# Designing a nanobody against a bacterial fructose phosphotransferase

Target, bacterial protein-N(pi)-phosphohistidine--D-fructose phosphotransferase (possibly a single domain of it): MKIVGISACPAGLAHTPMAAKALENAGKKLGYDVKIEQQGSLGQVNKISQAEVDEADFVLLATDQKVIDMDRFKDKPQLKVSIATCIKAPEAVLKKCVNIIESRK

Starting nanobody (VHH): EVQLVESGGGLVQPGGSLTLSCAASGFSISTYIMAWYRQAPGKKRELVAFITPSGSTNYMDSVKGRFTISRDNAKNSVYLQMNSLRAEDTAVYYCAATTLDDDLASWGQGTLVTVSS

Predicted structure:
């Protein structure tokens, strides 16, 4: 299972890296390959390439705001979850992504 | 007035240990996410570790197993125990407090950790 995602918050200094780390660590615990790009006032950190998107099974938008460069994800299943929920319950968020994939059929 | 004051930084040899403390005043940390960030010269500030009000912890990969974040709500303080220090851990370390309700964070002024032989 490969999940790529974006975390974003207005300043990009506190919650954005917290959500990214929480999701990536939860992915390691659950056995998922998770990569989270951080978007904030300093631009894109840990940027997701088109090749990585093409290999991904799911896109997670860990944010309440608009994110940049969304054309990369147009043909992928997506879920938008508040950044606070991703910090509080990252394992539950990732499991929901998997459930959506499994229920698409 | 909300204040976070870091202490415990200093010069230490590689392989050594330090404990950083963060004392909060003007608010109770009991409902806050408390975190440590660091910034090395010429680099972006990066998250080191955070601890939730319920006590769940998260660490950046390079410090996992070496650093421990803890909180003591009765003393209104947060700690970072740093073991097996490496030269790349040299940075100014900042304490931060935030909530899940908004993106605003309170920051301390920082404490310098230098790891050098």
């Amino acid at each position: 299972m490969k999940i790529v995602g974006i975390s974003a918050c207005p300043a990009g200094l506190a919650h954005t890296p917290m959500a990214a780390k929480a999701l990536e660590n939860a992915g390691k615990k659950l056995g998922y390959d998770v990569k989270i790009e951080q978007q904030g006032s300093l631009g894109q950190v840990n940027k997701i390439s088109q090749a990585e998107v093409d290999e991904a099974d799911f896109v997670l938008l860990a944010t309440d705001q608009k994110v940049i460069d969304m054309d990369r994800f147009k043909d992928k299943p997506q879920l938008k979850v508040s950044i606070a929920t991703c910090i509080k319950a990252p394992e539950a968020v990732l499991k929901k992504c998997v459930n959506i994939i499994e229920s698409r059929k | 007035e909300v204040q976070l004051v870091e202490s415990g930084g200093g010069l230490v040899q590689p392989g050594g240990s330090l404990t950083l403390s963060c004392a909060a005043s003007g608010f109770s940390i009991s409902t806050y996410i408390m975190a440590w960030y660091r910034q090395a010269p010429g680099k972006k500030r990066e998250l080191v570790a955070f601890i939730t009000p319920s006590g769940s912890t998260n660490y950046m990969d390079s410090v996992k197993g070496r650093f421990t974040i803890s909180r003591d709500n009765a003393k209104n303080s947060v700690y970072l125990q740093m073991n097996s220090l490496r030269a790349e851990d040299t940075a100014v370390y900042y304490c931060a407090a935030t909530t899940l309700d908004d993106d605003l964070a309170s920051w301390g002024q920082g404490t310098l950790v230098t790891v050098s032989s």

The site combines loop residues of the target (C9, P10, A11, L13 and L42) with a helical stretch from A14 to K28 and a helical patch made of A84, I87, K88 and P90. Numbering runs sequentially along each chain and follows no antibody scheme. Every complex here is a computed model, and every binding outcome is predicted from those models rather than measured.

At the start, binder I33, L47, F50 and T98 surround target M18. CDR3 reaches from the target's P10 loop past H15 to the I87 patch, while CDR2 meets target N25. In the framework, binder Y37 hydrogen-bonds to the backbone of target A14, K44 rests against target L42, and D61 forms salt bridges with target K21 and K28.

Each step makes one or more replacements in the incumbent, the best binder so far.

## The P10 loop and the M18 helix

Step 1 is D103Q in CDR3. The aspartate lies against target P10 and hydrogen-bonds to the backbone of target A11. Predicted call: reduces binding. The variant cannot be placed reliably, so its contacts are unknown. Glutamine is longer and uncharged, and my inference is that this loop prefers a compact carboxylate, a good partner for backbone NH groups.

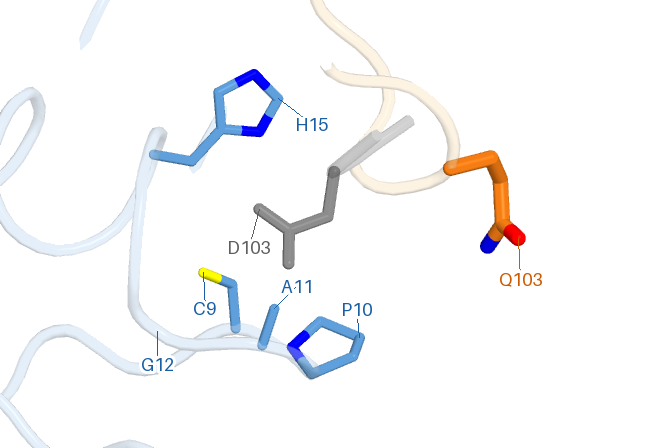
D103Q laid onto the earlier pose, with the old side chain gray, the new one orange, and target C9, P10, A11, G12 and H15 blue. Here and below, any dashes link polar atoms that lie close in one sampled model; some don't hold up in repeat predictions, and the text doesn't count them.

Step 2 is N58R in CDR2, where asparagine hydrogen-bonds to target N25. If I had to sum up the prediction, it'd be far worse. No dependable binding geometry emerges. Arginine may be too long to fit against the helix, and its positive charge may sit poorly near target K21.

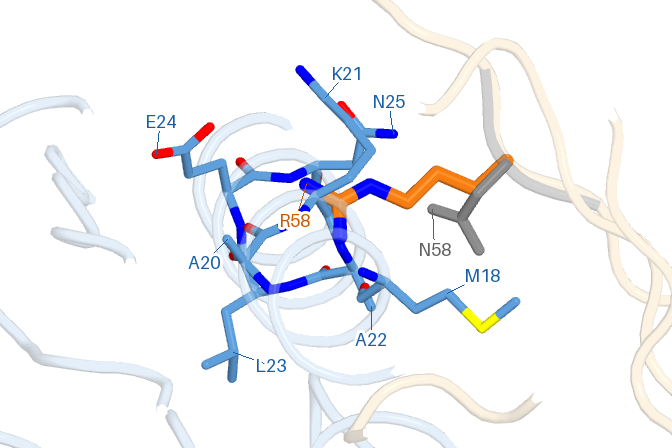
N58R laid onto the earlier pose, beside target M18, K21, A22 and N25.

Step 3 combines F50W, T98V and D102G. Binder F50 and T98 both touch target M18, T98 also contacts and hydrogen-bonds to target H15, and D102 only grazes that histidine. In this model, the trio appears to leave the binder worse at binding the target. The pose is uncertain. Tryptophan adds bulk, valine removes a hydroxyl and glycine loosens the loop, and any of these could be responsible.

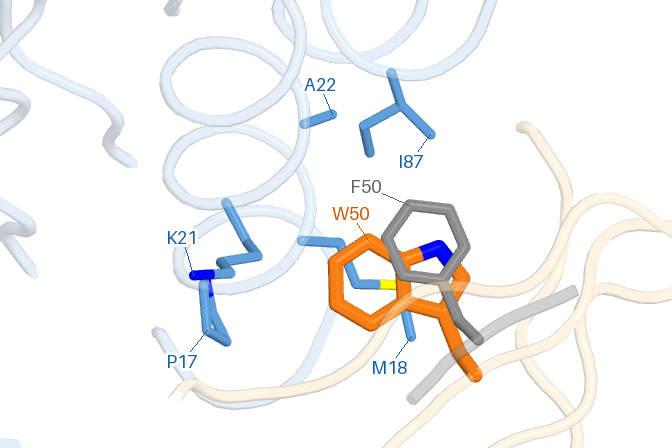
F50W with target P17, M18, K21, A22 and I87.

Step 4 looks at N58E, again changing the partner of target N25. Predicted call: does essentially nothing to binding, so N58 stays. Glutamate keeps the hydrogen bond to N25. Set beside arginine, this suggests that some extra length is acceptable when the side chain can accept a hydrogen bond and brings no positive charge.

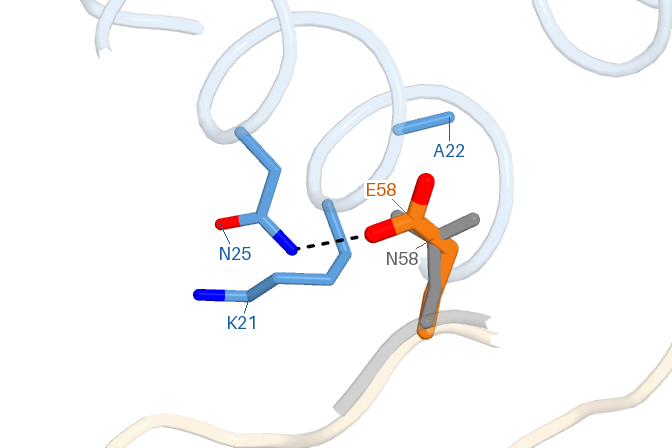
N58E with target K21, A22 and N25.

Step 5 is D103I, replacing the aspartate that meets target P10 and the A11 backbone. In a word, the prediction is worse. The model settles on no trustworthy pose. Isoleucine could in principle nestle against proline, but its side chain cannot hydrogen-bond, which hints that polar contact matters more here than a greasy surface.

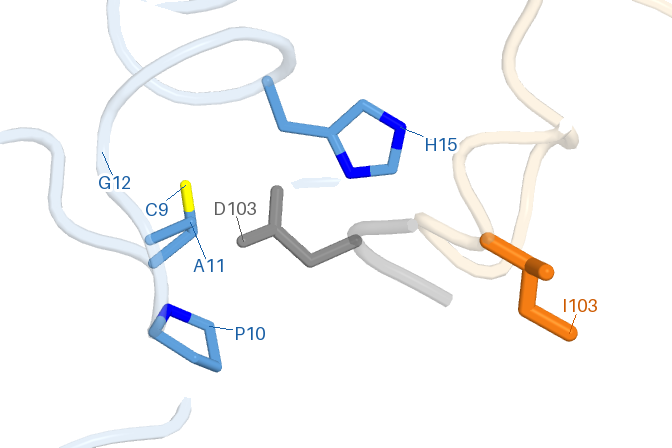
D103I laid onto the earlier pose, near target C9 through G12 and H15.

## Around H15 and the I87 patch

Step 6 makes F50I, T98L and L100V. Binder F50 contacts target M18, T98 contacts target H15 and M18, and L100 lies across target A84, I87 and K88. In this model, the set appears to leave the binder far worse at binding. There is no reliable complex to inspect. Losing an aromatic ring, a hydroxyl and some reach together may disrupt the central packing, though no single replacement can be blamed.

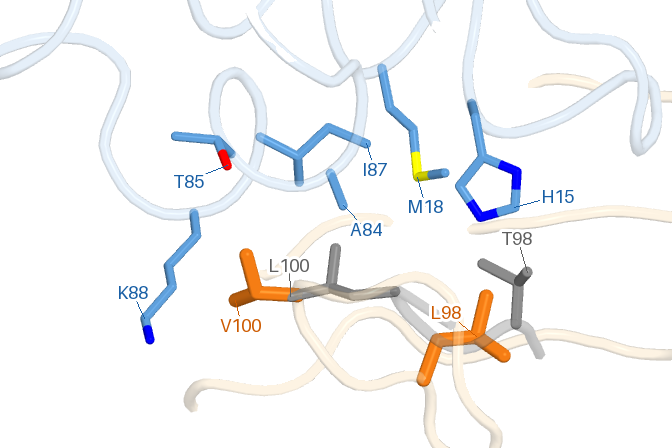
L100V and T98L with target H15, M18, A84, I87 and K88.

Step 7 brings F50Y, D102Y and D103S. The old residues respectively touch target M18, brush target H15 and hold the target's P10 loop. Predicted call: reduces binding. Placement is again doubtful. Losing D103 is a reasonable suspect given the earlier single replacements, but either tyrosine could contribute.

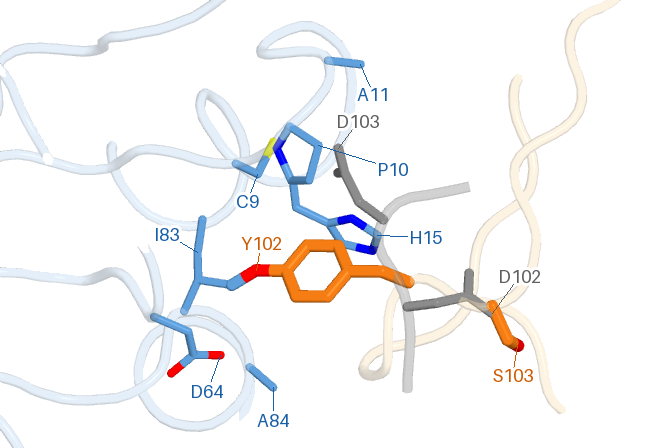
D102Y and D103S with target residues including P10, A11, H15, D64 and A84.

Step 8 combines N58S, Y59W and T98S. Binder N58 bonds to target N25, Y59 skims target K21 and N25, and T98 engages target H15 and M18. My one-word summary of the prediction is neutral, and the starting design remains the incumbent.

Both serines make only glancing contacts, while W59 leans on target N25 and bonds to it through its own backbone. Binder D103 gains a bond to the target H15 backbone but leaves P10. The bond from binder Y37 to target A14 and the salt bridge from D61 to target K21 also go. Gains and losses plausibly cancel.

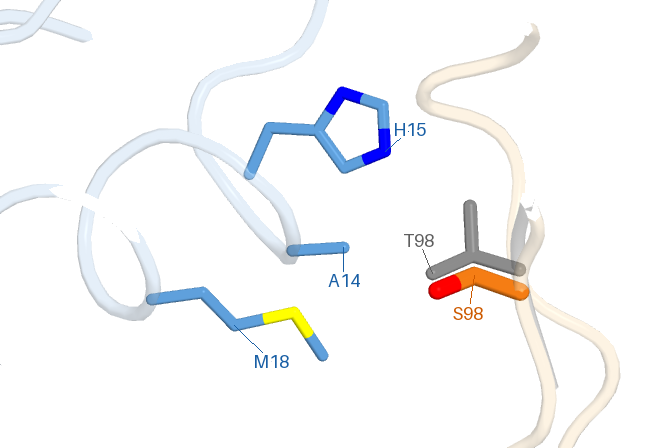
T98S with target A14, H15 and M18.

Step 9 is L100Y, at the leucine covering target A84, I87 and K88. In this model, it appears to leave the binder better at binding the target, and it becomes the incumbent. Tyrosine keeps I87 and K88 but gives up A84, and binder T98 loses its hydrogen bond to target H15. The contacts alone therefore don't explain the gain. Perhaps a broad ring covers the isoleucine and the lysine's hydrocarbon stem more effectively.

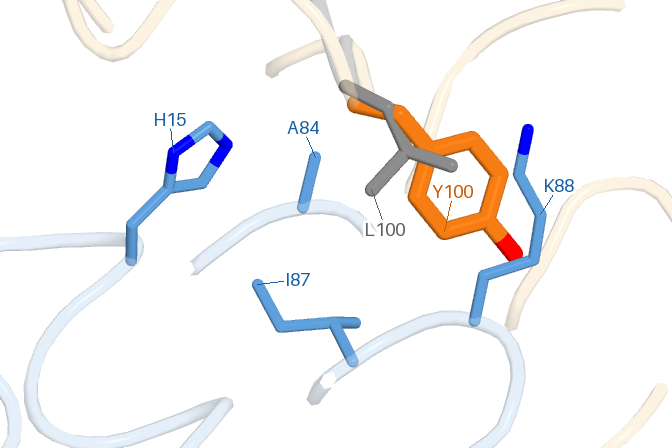
L100Y with target H15, A84, I87 and K88.

## CDR3 and positions outside the contact surface

Step 10 looks at D103H. In the new incumbent, D103 sits against target C9, P10 and H15 and bonds to the backbones of A11 and H15. Predicted call: reduces binding. Histidine holds no lasting contact, although binder D102 now touches target H15. A mostly neutral ring is probably a poor substitute for a small anion beside those backbone groups.

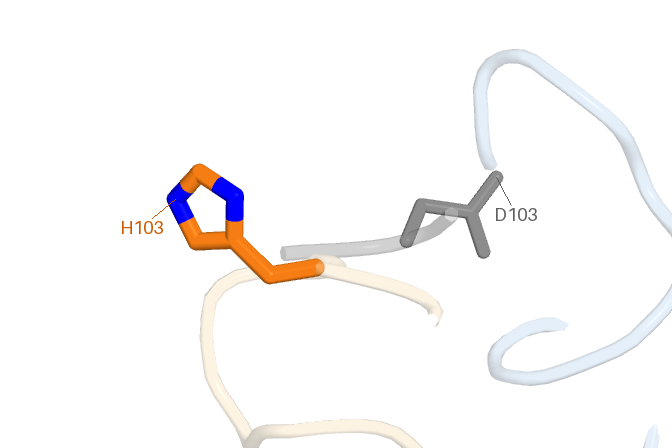
D103H with the old binder laid onto the new pose, and no target residue near enough to draw.

Step 11 makes S56G, Y100L and D101E. Of the old residues, only Y100 steadily touches the target, at I87 and K88. Summed up in a word, the prediction is worse. Leucine recovers its original contacts, including target A84, while G56 and E101 make no steady ones. Losing the tyrosine is the simplest explanation, since step 9 isolates that difference.

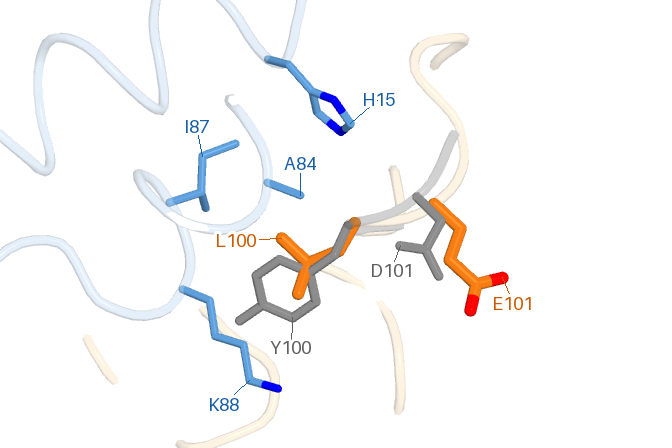
Y100L and D101E with target H15, A84, I87 and K88.

Step 12 combines S28T and T57A, both at binder positions without stable contacts, with Y100L at the target's I87 and K88. In this model, the combination appears to weaken binding. Leucine again spans target A84, I87 and K88, and the other replacements stay out of contact. This also points to the tyrosine, and it says little about S28T or T57A individually.

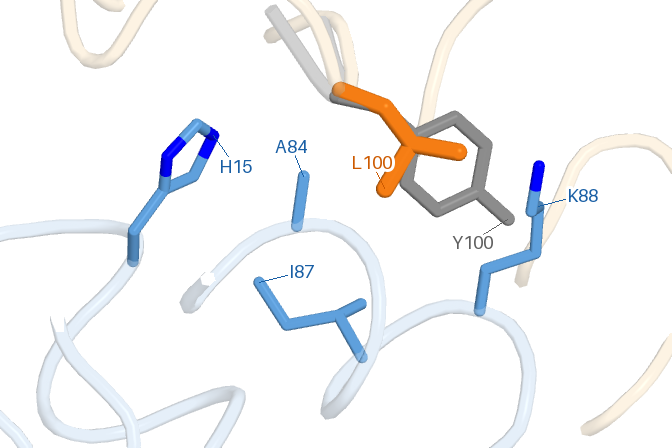
Y100L with target H15, A84, I87 and K88.

Step 13 is D103R, at the aspartate engaging target C9, P10, A11 and H15. Predicted call: reduces binding, so the L100Y design stays. Arginine manages only a fleeting touch on H15. Glutamine, isoleucine, histidine and arginine all fall short as single replacements, which suggests that the site favors aspartate's short reach, its negative charge or both.

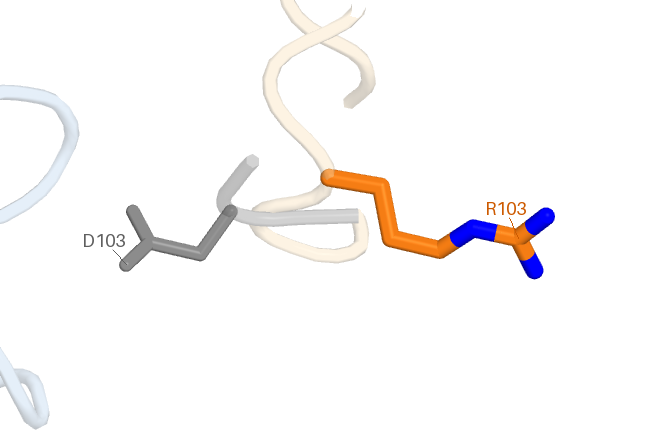
D103R with the old binder laid onto the new pose, and no target residue within drawing range.

## Position 52 in CDR2

Step 14 is T52R, at a threonine with no consistent target contact. If I had to give the prediction one word, it'd be better, and R52 joins Y100 in the incumbent. Arginine hydrogen-bonds to the backbone of target I87. Its length probably lets it reach a carbonyl that threonine cannot, adding a polar anchor to the patch that binder Y100 already covers.

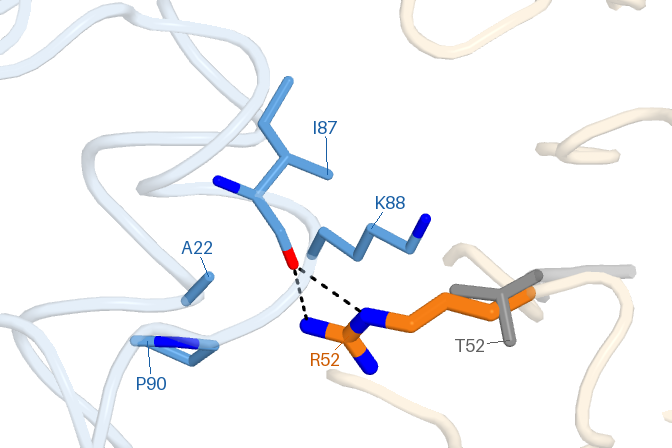
T52R with target A22, I87, K88 and P90.

Step 15 is R52S, replacing the arginine bonded to the target I87 backbone. In this model, it appears to leave the binder far worse at binding the target. Serine makes no sustained contact. It can donate a hydrogen bond, but like threonine it is presumably too short to cross the gap.

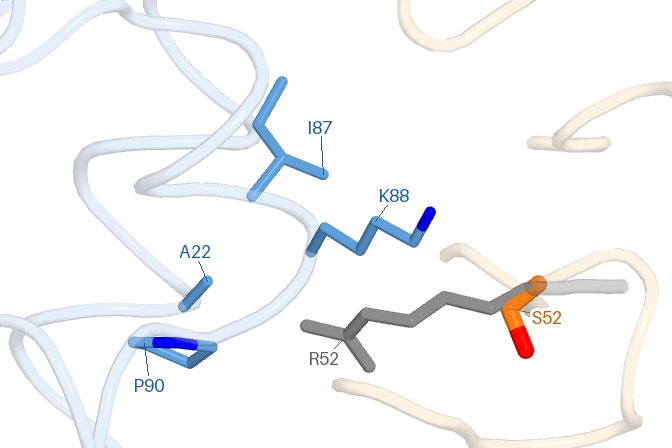
R52S with target A22, I87, K88 and P90.

Step 16 looks at R52W, changing the same partner of target I87. Predicted call: greatly reduces binding, so R52 stays. The variant has no convincing pose. Size alone seems insufficient: a rigid indole probably cannot position its NH the way a flexible arginine positions its charged tip.

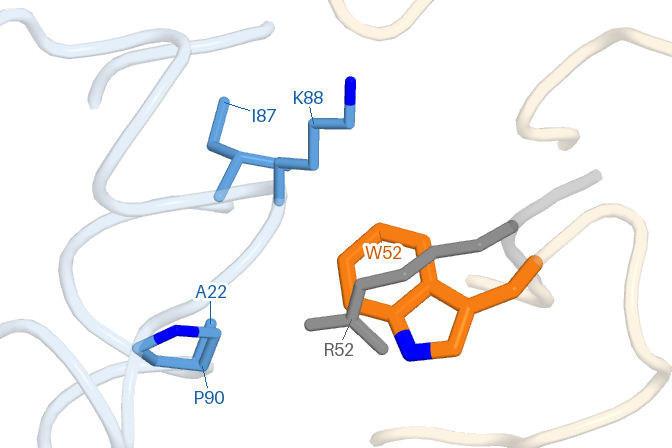
R52W with target A22, I87, K88 and P90.

## The N25 edge and the CDR3 backbone

Step 17 combines S28T, N58E and L104T. In this incumbent, binder N58 rests against target A22, while S28 and L104 have no regular target contact. In a word, the prediction is better, and all three replacements carry forward. E58 keeps A22 and hydrogen-bonds to target N25, which also gains a bond from the binder Y59 backbone. That is a tempting explanation, but the replacements arrive together, and N58E alone is neutral in step 4.

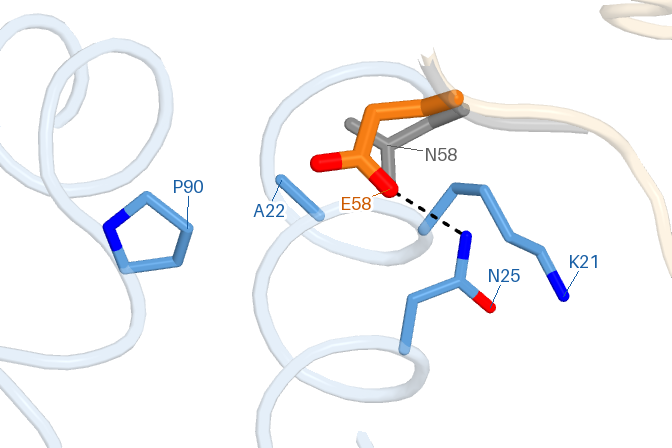
N58E with target K21, A22, N25 and P90.

Step 18 is E58N, reverting the glutamate that touches target A22 and bonds to N25. In this model, it appears to leave the binder no better or worse, and the incumbent keeps E58. Asparagine makes the same contacts, so the negative charge seems unnecessary. The previous gain may instead come from S28T, L104T or both, perhaps through loop shape, though direct contacts offer no explanation.

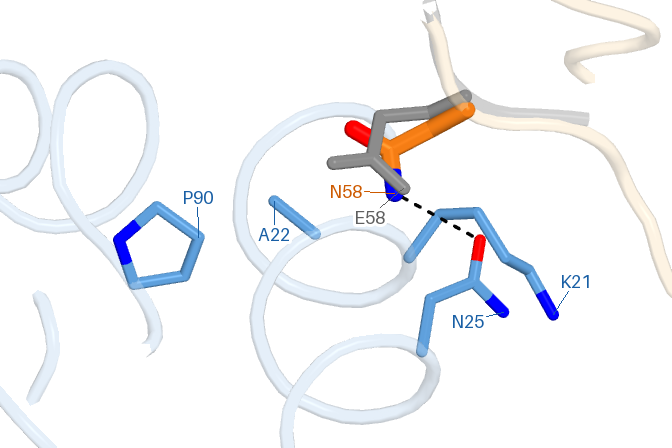
E58N with target K21, A22, N25 and P90.

Step 19 is D102T, at a residue whose backbone now hydrogen-bonds to target H15. Predicted call: leaves binding about the same, so D102 stays. Threonine preserves that bond, while binder D103 stops resting against H15. A backbone contact can plausibly survive a modest change of side chain. Glycine and tyrosine appear here only in combinations, so wider tolerance is unknown.

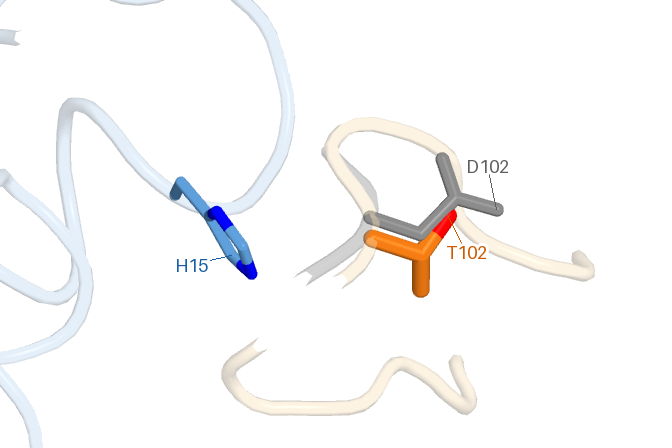
D102T with target H15.

## The design and its interface

The best design overall is the one from step 17, carrying S28T, T52R, N58E, L100Y and L104T. It is predicted to bind far better than the start, and its interface is modelled with confidence.

Final sequence: EVQLVESGGGLVQPGGSLTLSCAASGFTISTYIMAWYRQAPGKKRELVAFIRPSGSTEYMDSVKGRFTISRDNAKNSVYLQMNSLRAEDTAVYYCAATTYDDDTASWGQGTLVTVSS

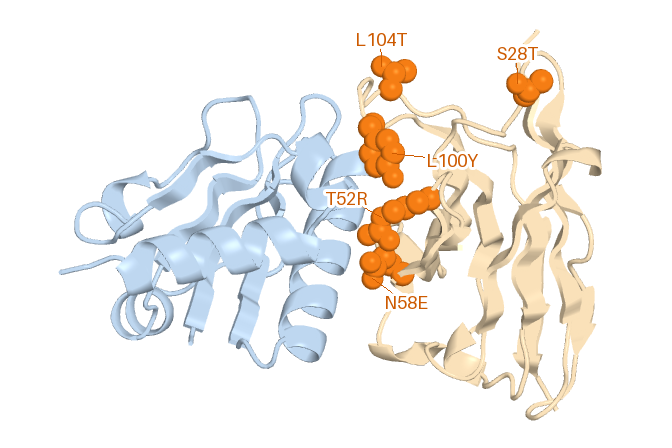
The whole final complex, with the target pale blue, the binder pale orange and side chains that differ from the start as orange spheres.

The predictions favor a binder that holds both the target's P10 loop and its I87 patch. For the loop, that means a short, acidic aspartate at binder 103. For the patch, it means an aromatic tyrosine at 100, against target I87 and K88, and a long, flexible hydrogen-bond donor, arginine, at 52. At binder 58, asparagine and glutamate serve about equally as partners for target N25.

Between these, the favored design keeps hydrophobic I33, L47 and F50 around target M18, with the small polar T98 and the backbones of 99 and 102 bonding to target H15. Framework Y37, K44 and D61 retain their contacts, but like I33 and L47 they are never varied. Threonines at binder 28 and 104 are worth keeping, although their separate effects are unresolved.

The predictions argue against replacing D103, placing arginine at 58, returning to leucine at 100, or using a short side chain or tryptophan at 52. Every combination that alters F50 also fares worse in the models, so treat that position cautiously even though its own effect is never isolated.